# Tuning an antibody Fv against a stress-response A/B barrel protein

The most distinctive residue at this site was an arginine on a helix, which the starting antibody surrounded with tryptophans. It belonged to the target, a stress-response A/B barrel domain-containing protein, and lay near a glycine-rich stretch of strand. Nobody measured binding here, so every structure and outcome below is a computed prediction.

Target sequence: MTIRNVVMWKLATEDPAERAEQAARIKAGLESLPAAVPEILSFEVGIDALFPGDNHDVVLIGDFADAEALQRYIDAPAHKEVAGYIRTVVGGRSAVDFEL

Starting Fv: VH: QVQLVQSGAEVKKPGASVKVSCKASGYTGTIDWMNWVRQATGQGLEWMGWMDLKDGDTGYAQKFQGRVTMTRNTSISTAYMELSSLRSEDTAVYYCAREVWHSISKNAKLREVWGQGTTVTVSS VL: QSVLTQPPSVSAAPGQKVTISCSGSSSNIGRNNVYWYQQLPGTAPKLLIYSNSSRPSGIPDRFSGSKSGTSATLGITGLQTGDEADYYCGTWDSSLGEAFVFGGGTKLTVL

The predicted pose of the binder on its target:
């Protein structure tokens, strides 16, 4: 009953230098979470390599034991800090949570 | 068409609470946030906090932490800001401001709409 | 005291150009998107500029925004008497747990 969480963000900025810097900061923040959040079974973060400004800019793929574990991750202080930064730079978000 | 309609003016005594409502009609987007901003007479704008209208998550300005609570009733498309332990310094016009982002196309686009404001007067 | 500093007032004649500055720091303008708002007398604020330089639908291109380093600028060309208003910059500030902050406001007088 593993839950796979897939989240994609589109940055609000139209400036390519800001987009690259913000995407890198999001990636670094997200990649710090496995050490702080034991509910994370696996975690992969990608930055769009081919069509920046056209595609979504950052993707997260994370696995969790069940929906309750995913909820504890969402509520974790470390996650809230990273989500707080993302909120200040994002203009789009799409997500799917599905069973493996 | 996005429309925001706020509740009417309130007169309160020091120590009371006030709850301002903001009815949000119209479209939503991939991101849909309600901000609350106040303005004392002759003064600038002061951000109080925000709520994500899709999941109810909130963030409050440090100055209001512990006194402000933002809530919603999704069945009637209404957001609320409650401020407790009122002081005369809380006399202001209180605005809701809806921040809706659309990212279906190439660039994310922002549409932001402000309510008409709710005057709250705190006097003894 | 605002963490974003704006001149208290600016003035220019109809048809002229004016700029309004907004000075901040690396924890706000230096890393986050800048917004500009117009507040006509007795009305709610209205968004003029988002994401540093983007205009919402219905905002004419005589309003422009830019940012460099820790400073942002609102430009208004072809001034009209109807542009007489208070103007605020705003952005997120990371130093206080990602709180939004406004500048102190600039009163534009069109003479």
């Amino acid at each position: 009953m593993t839950i796979r969480n897939v989240v994609m963000w589109k940055l609000a900025t139209e400036d390519p230098a800001e987009r690259a810097e913000q995407a890198a900061r999001i990636k670094a923040g997200l990649e710090s979470l496995p050490a702080a959040v034991p509910e994370i079974l696996s975690f992969e973060v990608g930055i769009d390599a081919l069509f920046p400004g056209d595609n979504h800019d950052v993707v997260l793929i994370g696995d969790f034991a069940d929906a309750e574990a995913l909820q504890r991750y969402i509520d974790a202080p470390a996650h809230k800090e990273v989500a707080g930064y993302i909120r200040t730079v994002v203009g789009g978000r799409s997500a799917v949570d599905f069973e493996l | 068409q996005v429309q925001l309609v706020q509740s009417g003016a309130e007169v309160k005594k020091p120590g009371a609470s006030v709850k301002v409502s903001c009815k949000a009609s119209g479209y939503t987007g991939t991101i849909d946030w309600m901000n609350w901003v106040r303005q004392a007479t002759g003064q600038g704008l002061e951000w109080m906090g925000w709520m994500d209208l899709k999941d109810g998550d909130t963030g409050y300005a440090q100055k209001f932490q512990g006194r402000v609570t933002m809530t919603r009733n999704t069945s009637i498309s209404t957001a609320y800001m409650e401020l407790s332990s009122l002081r005369s310094e809380d006399t202001a016009v209180y605005y809701c401001a809806r921040e809706v982002w659309h990212s279906i196309s190439k660039n994310a686009k922002l549409r932001e709409v402000w309510g008409q404001g709710t005057t709250v007067t705190v006097s003894s | 005291q605002s963490v974003l500093t704006q001149p208290p007032s600016v003035s220019a004649a109809p048809g002229q150009k004016v700029t309004i500055s907004c000075s901040g720091s690396s924890s706000n303008i230096g890393r986050n998107n800048v917004y500009w708002y117009q507040q006509l007398p007795g009305t709610a604020p209205k968004l003029l500029i988002y994401s540093n330089s983007s205009r919402p639908s219905g905002i004419p291109d005589r309003f422009s925004g830019s940012k460099s380093g820790t400073s942002a600028t609102l430009g208004i060309t072809g001034l009209q008497t109807g542009d007489e208003a208070d103007y605020y910059c705003g952005t997120w500030d990371s130093s206080l747990g990602e709180a939004f902050v406004f500048g102190g406001g600039t009163k534009l007088t069109v003479l």

Binder residues carry H: for the heavy chain or L: for the light chain, and target residues, such as that arginine, R87, have no prefix. Numbering is sequential along each chain and follows no antibody scheme.

## Round 1: H:N107K and L:S94K

H:N107 in CDR-H3 rested against E14, while L:S94 in CDR-L3 had no consistent partner. The variant's affinity was estimated to be higher than that of the start, so it became the working design.

H:K107 kept the packing and added a salt bridge to E14, whereas L:K94 still made no stable contact. Elsewhere, L:R31 engaged Y85 and L:N32 hydrogen-bonded to T88. Charge pairing with the acidic loop seemed the likeliest benefit, though the edits were not separated.

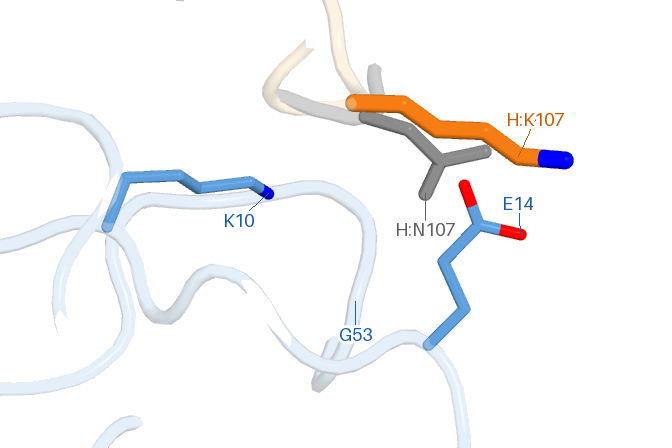
H:N107K with the old side chain in gray, the new one in orange, and target residues K10, E14 and G53 in blue. In every panel, a dashed line is a polar contact in that particular model; a bond that most other predictions lack is treated as absent in the text.

## Round 2: H:W33E, H:K106R and L:W92V

H:W33 in CDR-H1 lay against R87, and L:W92 in CDR-L3 against T88. H:K106 in CDR-H3 made a backbone hydrogen bond to K10 and a salt bridge to D54. Predicted affinity after these edits was sharply reduced.

The complex could not be modelled reliably, leaving no new contacts to interpret. Removing both aromatic rings may have cost too much packing, but the arginine could also have contributed.

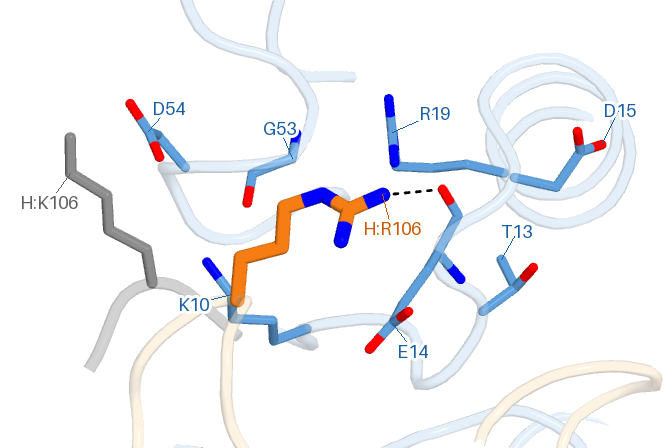
H:K106R with target residues including K10, E14 and D54.

## Round 3: H:K106N and L:N32W

These edits replaced the lysine paired with D54 and the CDR-L1 asparagine bonded to T88. With them, the modelled binder appeared to hold the target far less tightly.

Again, no trustworthy pose emerged. Tryptophan may have been too bulky for the space beside T88, although that could not be separated from the lost charge.

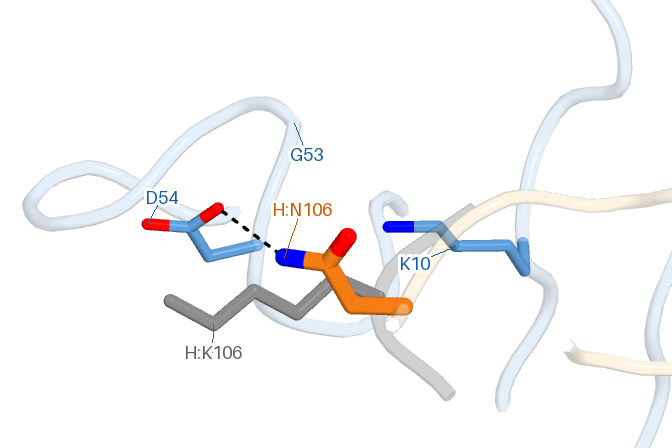
H:K106N with target residues K10, G53 and D54.

## Round 4: H:I31N, H:A108P and L:E98Y

H:I31 in CDR-H1 covered V90, G91 and G92, H:A108 in CDR-H3 touched G91, and L:E98 in CDR-L3 leaned on Y85. Compared with the working design, the combination was predicted to reduce affinity.

The binder shifted. H:N31 bonded to the R93 backbone, H:P108 met K10, and L:Y98 spread over G84, Y85 and T88, but H:K106 lost its bond to K10. The new contacts apparently did not repay the disturbed fit along the strands.

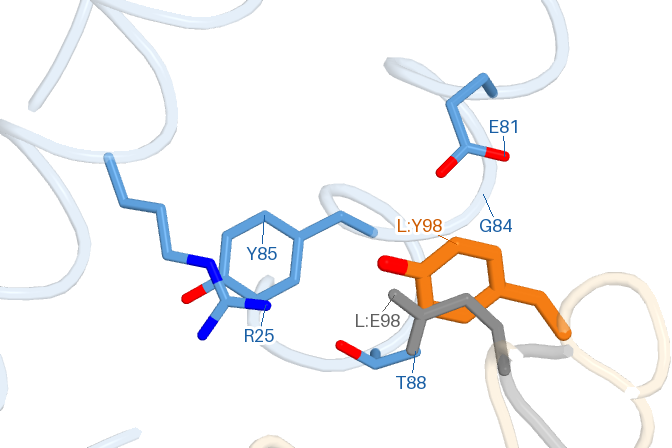
L:E98Y with target residues including G84, Y85 and T88.

## Round 5: L:N32L and L:N33F

These neighbouring CDR-L1 asparagines hydrogen-bonded to T88 and Q22, respectively. The variant's affinity was estimated to be far below that of the working design.

L:L32 only grazed T88, and L:F33 settled on A12 and T13, while L:S51 lost its bond to the A12 backbone. Hydrophobic side chains probably suited this polar patch poorly, since they could not replace the amides' hydrogen bonds.

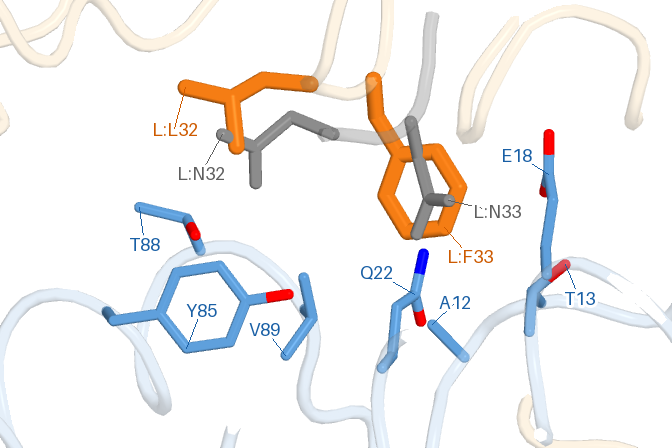
L:N32L and L:N33F with target residues including A12, T13, Q22 and T88.

## Round 6: H:K106R, L:N32F and L:N52S

H:K106 held K10 and D54, L:N32 bonded to T88, and L:N52 in CDR-L2 only brushed T13 and E18. Computed affinity after the edits fell steeply.

H:R106 kept the backbone bond to K10 but formed no salt bridge with D54. L:F32 lay against Y85 and T88, and L:S52 bonded to E18. Every replacement of L:N32 had now accompanied a large loss, suggesting that the position disliked hydrophobic bulk.

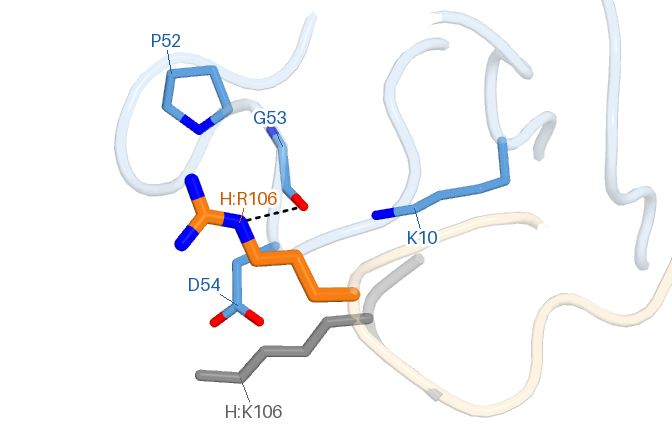
H:K106R with target residues K10, P52, G53 and D54.

## Round 7: H:S103D and L:S51N

H:S103 in CDR-H3 sat loosely by G91, G92 and R93, and L:S51 in CDR-L2 bonded to the A12 backbone. With these edits, the binder appeared much weaker in the prediction.

L:N51 kept that bond, while H:D103 merely skimmed K10, H56 and G92. The bonds from L:N33 to Q22 and L:R31 to Y85 disappeared. An unpaired carboxylate or crowding near A12 might have been responsible, but the contacts did not explain so large a drop.

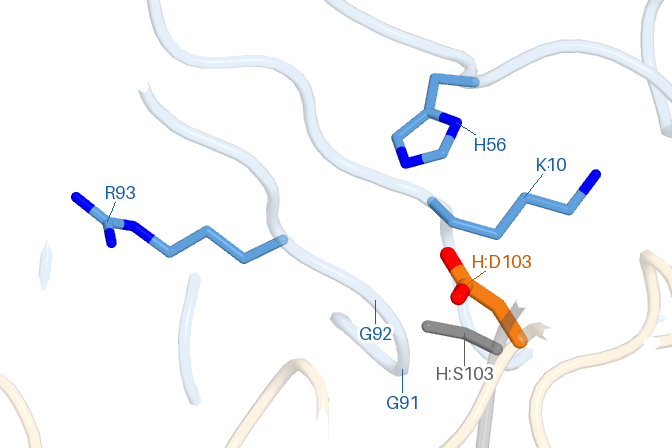
H:S103D with target residues including K10, H56 and G92.

## Round 8: L:N52H and L:S54D

Both CDR-L2 residues made only glancing contact, L:N52 with T13 and E18, and L:S54 with E14. The pair was predicted to reduce affinity greatly relative to the working design.

L:H52 hydrogen-bonded to E18, but L:D54 pressed its negative charge against E14. Repulsion from the acidic loop was the most plausible cause.

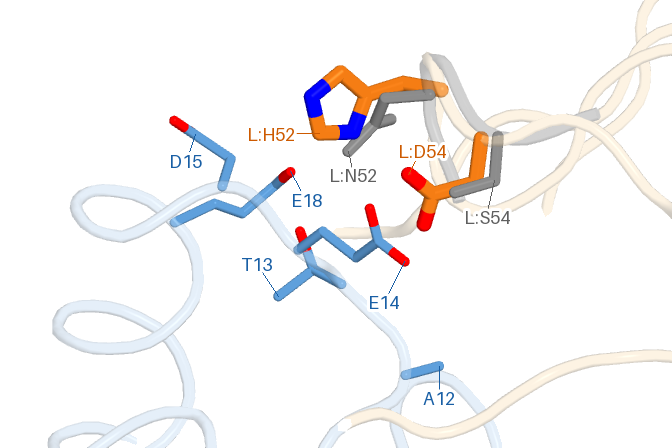
L:N52H and L:S54D with target residues including E14, D15 and E18.

## Round 9: H:K106R and L:E98Y

This pairing changed the lysine at K10 and D54 and the glutamate on Y85. The variant's affinity was estimated to be lower than that of the working design.

H:R106 retained only the backbone bond to K10. L:Y98 again covered G84, Y85 and T88, while L:R31 left Y85 and framework residue L:K67 lost its salt bridge to E18. The larger ring may have gained its packing at the expense of other light-chain contacts.

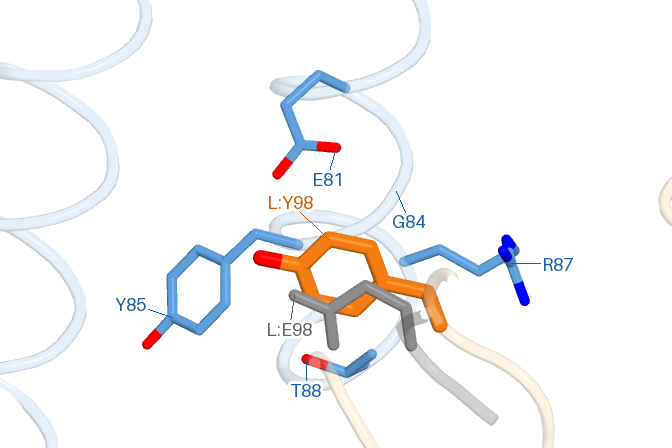
L:E98Y with target residues including G84, Y85, R87 and T88.

## Round 10: H:K106G, H:R111K and L:R31G

H:K106 engaged K10 and D54, whereas H:R111, also in CDR-H3, had no lasting target contact. L:R31 in CDR-L1 held Y85 but sat near the like-charged R25. Predicted affinity after these edits was reduced.

H:G106 preserved the backbone bond to K10, and L:G31 scarcely reached Q22. H:K107 stopped packing against E14, and L:N32 and L:N33 lost their hydrogen bonds. Changing both loops together may have loosened them, but no single edit could be blamed.

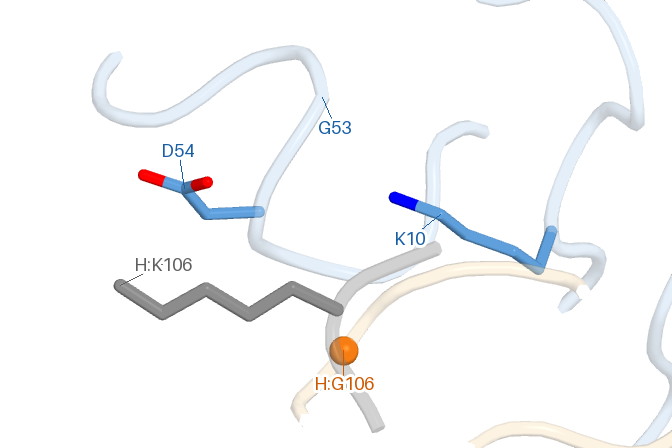
H:K106G with target residues K10, G53 and D54.

## Round 11: H:I31N, L:W92A and L:E98Y

H:I31 lay across V90 to G92, L:W92 on T88, and L:E98 on Y85. With all three replaced, the modelled binder appeared to bind less tightly.

H:N31 moved to R93, L:A92 still touched T88, and L:Y98 contacted G84, Y85 and R87. The pose shifted, and the salt bridge from H:K107 to E14 broke. H:I31N and L:E98Y had also accompanied a shift in round 4, so together they probably favored a poorer orientation.

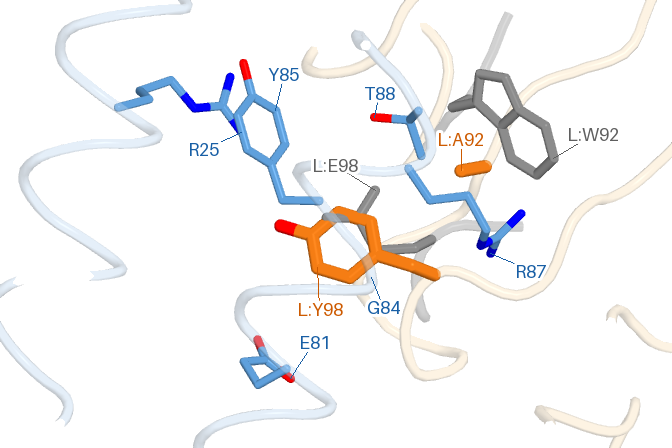
L:W92A and L:E98Y with target residues including Y85, R87 and T88.

## Round 12: H:S103T and L:N33K

H:S103 hovered by G91 to R93, and L:N33 bonded to Q22. The edits were predicted to lower affinity compared with the working design.

H:T103 only brushed K10. L:K33 gave up Q22 for faint contacts with A12 and T88 to V90, and L:S51 lost its bond to A12, as in round 5. A longer side chain in place of L:N33 seemed to disturb its neighbours.

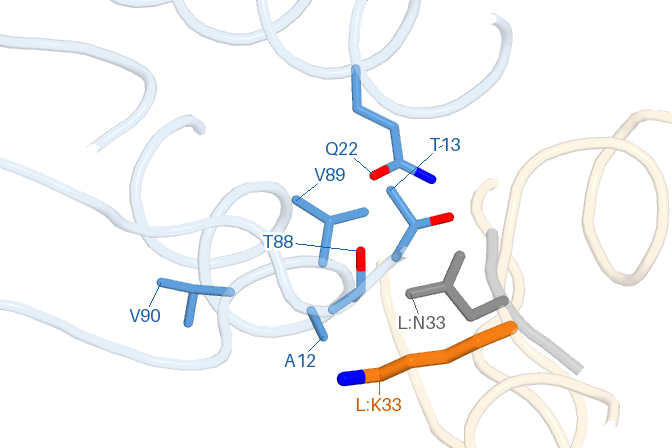
L:N33K with target residues including A12, Q22 and T88.

## Round 13: L:R31Y and L:N33D

L:R31 contacted Y85 close to R25, while L:N33 was the partner of Q22. This variant's estimated affinity was below that of the working design.

L:Y31 packed against R25 and Y85 and hydrogen-bonded to R25. L:D33 bonded to T13 but came close to E18. Placing an acid beside that glutamate may have outweighed the new hydrogen bonds.

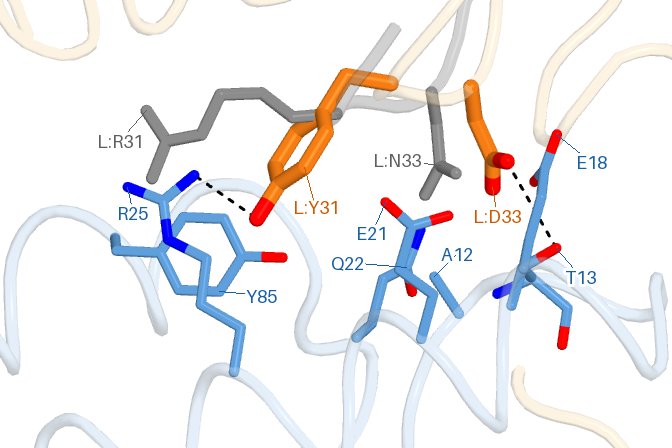
L:R31Y and L:N33D with target residues including T13, E18, R25 and Y85.

## Round 14: H:S103I and L:R31G

H:S103 made little contact with the strand at G91 to R93, and L:R31 held Y85 while sitting near positive R25. Predicted affinity after the edits improved, and this became the working design.

H:I103 packed against K10 and G92, and H:T30 engaged G92 and the R93 backbone. L:G31 only grazed Q22, and L:N32 and L:N33 lost their hydrogen bonds. Isoleucine plausibly filled space that serine, aspartate and threonine had not. Glycine may also have relieved repulsion from R25, although L:K94 now approached that residue.

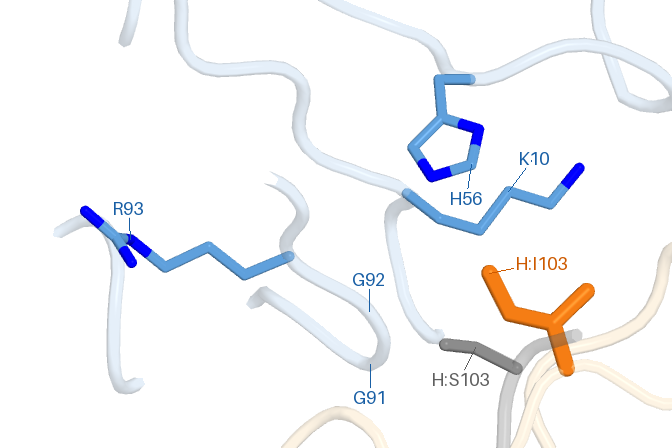
H:S103I with target residues including K10, G92 and R93.

## Round 15: H:W50P and H:D57F

Both CDR-H2 residues lay against R87, and H:D57 also formed salt bridges with K80 and R87. With these edits, the binder appeared to bind less tightly in the model.

H:P50 made no consistent contact, and H:F57 touched R87 without any charge pairing. The arginine likely benefited from both an aromatic surface and an acidic partner, though proline could also have distorted the binder's backbone.

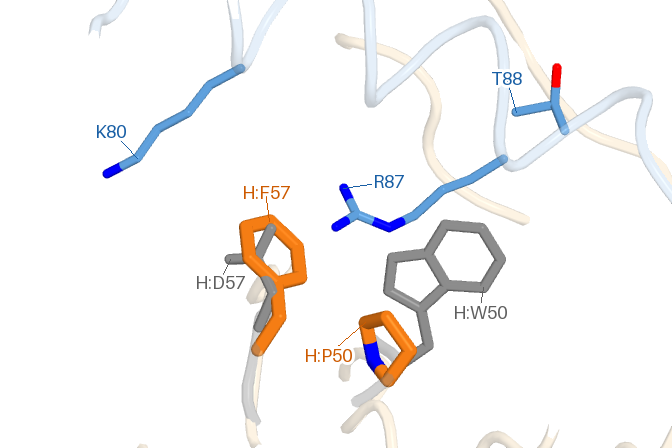
H:W50P and H:D57F with target residues K80, R87 and T88.

## Round 16: H:W33E, H:K106G and L:K94S

H:W33 covered R87 and V90, H:K106 held K10 and D54, and L:K94 pressed against like-charged R25. The set was predicted to enhance affinity, and it was carried forward as the working design.

H:E33 formed a salt bridge with R87, H:G106 kept the backbone bond to K10, and the restored L:S94 hardly touched R25. H:K109 paired with E14, and L:N32 and L:N33 regained their bonds. Better charge matching probably helped. Both heavy-chain edits had appeared in losing combinations, so their effects seemed to depend on, or be masked by, the other changes.

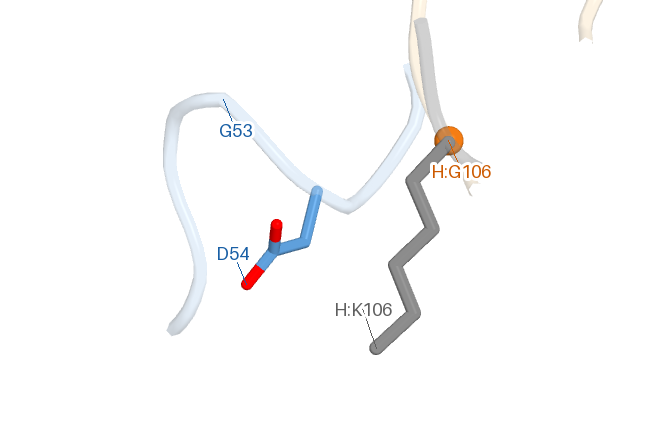
H:K106G with target residues G53 and D54.

## Round 17: H:I31Y and L:G30K

H:I31 rested on V90, G91 and G92, and L:G30 in CDR-L1 just reached E21. The variant's affinity was estimated to be close to that of the working design, which was kept.

H:Y31 had no stable contact, and L:K30 only skimmed E18 and E21. Hydrogen bonds gained at Y85 and R25 may have offset those lost at R93, A12 and E18. The isoleucine's packing seemed dispensable here.

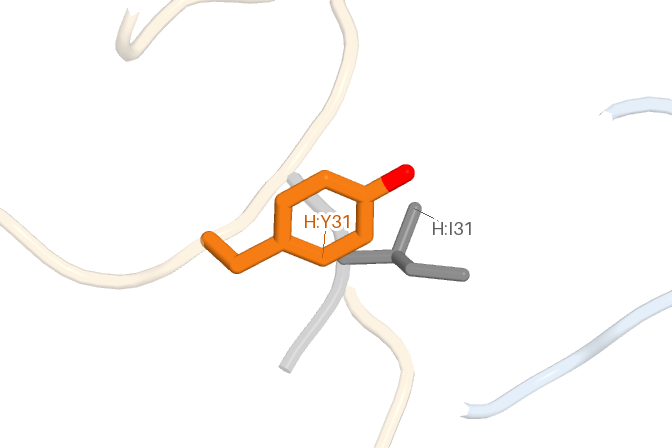
H:I31Y with the old binder laid onto the new pose, and no target residue near enough to be drawn.

## The final design

The best design came from round 16 and was predicted to bind far more tightly than the start. It carried H:W33E, H:S103I, H:K106G, H:N107K and L:R31G.

Final Fv: VH: QVQLVQSGAEVKKPGASVKVSCKASGYTGTIDEMNWVRQATGQGLEWMGWMDLKDGDTGYAQKFQGRVTMTRNTSISTAYMELSSLRSEDTAVYYCAREVWHIISGKAKLREVWGQGTTVTVSS VL: QSVLTQPPSVSAAPGQKVTISCSGSSSNIGGNNVYWYQQLPGTAPKLLIYSNSSRPSGIPDRFSGSKSGTSATLGITGLQTGDEADYYCGTWDSSLGEAFVFGGGTKLTVL

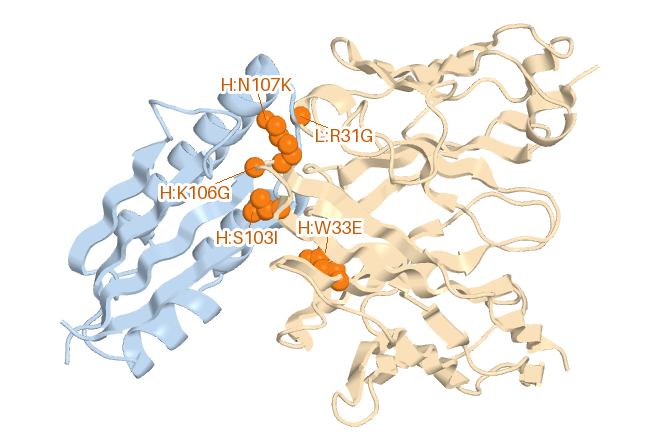
The whole final complex, with the target in pale blue, the binder in pale orange, and side chains that differ from the start as orange spheres.

## What this target wanted

Edits always came in groups, so these preferences were inferred. The predictions favored surrounding R87 with acids (H:E33, H:D52 and H:D57) beside the aromatic H:W50. They favored lysines on the acidic side of the site, with H:K107 and H:K109 at E14 and L:K67 at E18.

Around K10, A12 and G91, they favored nonpolar packing from H:W101, H:I103 and H:A108, while H:G106 needed only its backbone. The light chain did best with small polar residues: L:N32 at T88, L:N33 at Q22, L:S51 at A12 and L:N52 at E18. L:W92 and L:E98 covered the helix from G84 to T88, and no variant replacing either came out ahead.

The predictions disfavored bulky replacements for L:N32 or L:N33, acids beside E14 or E18, and positive charge against R25.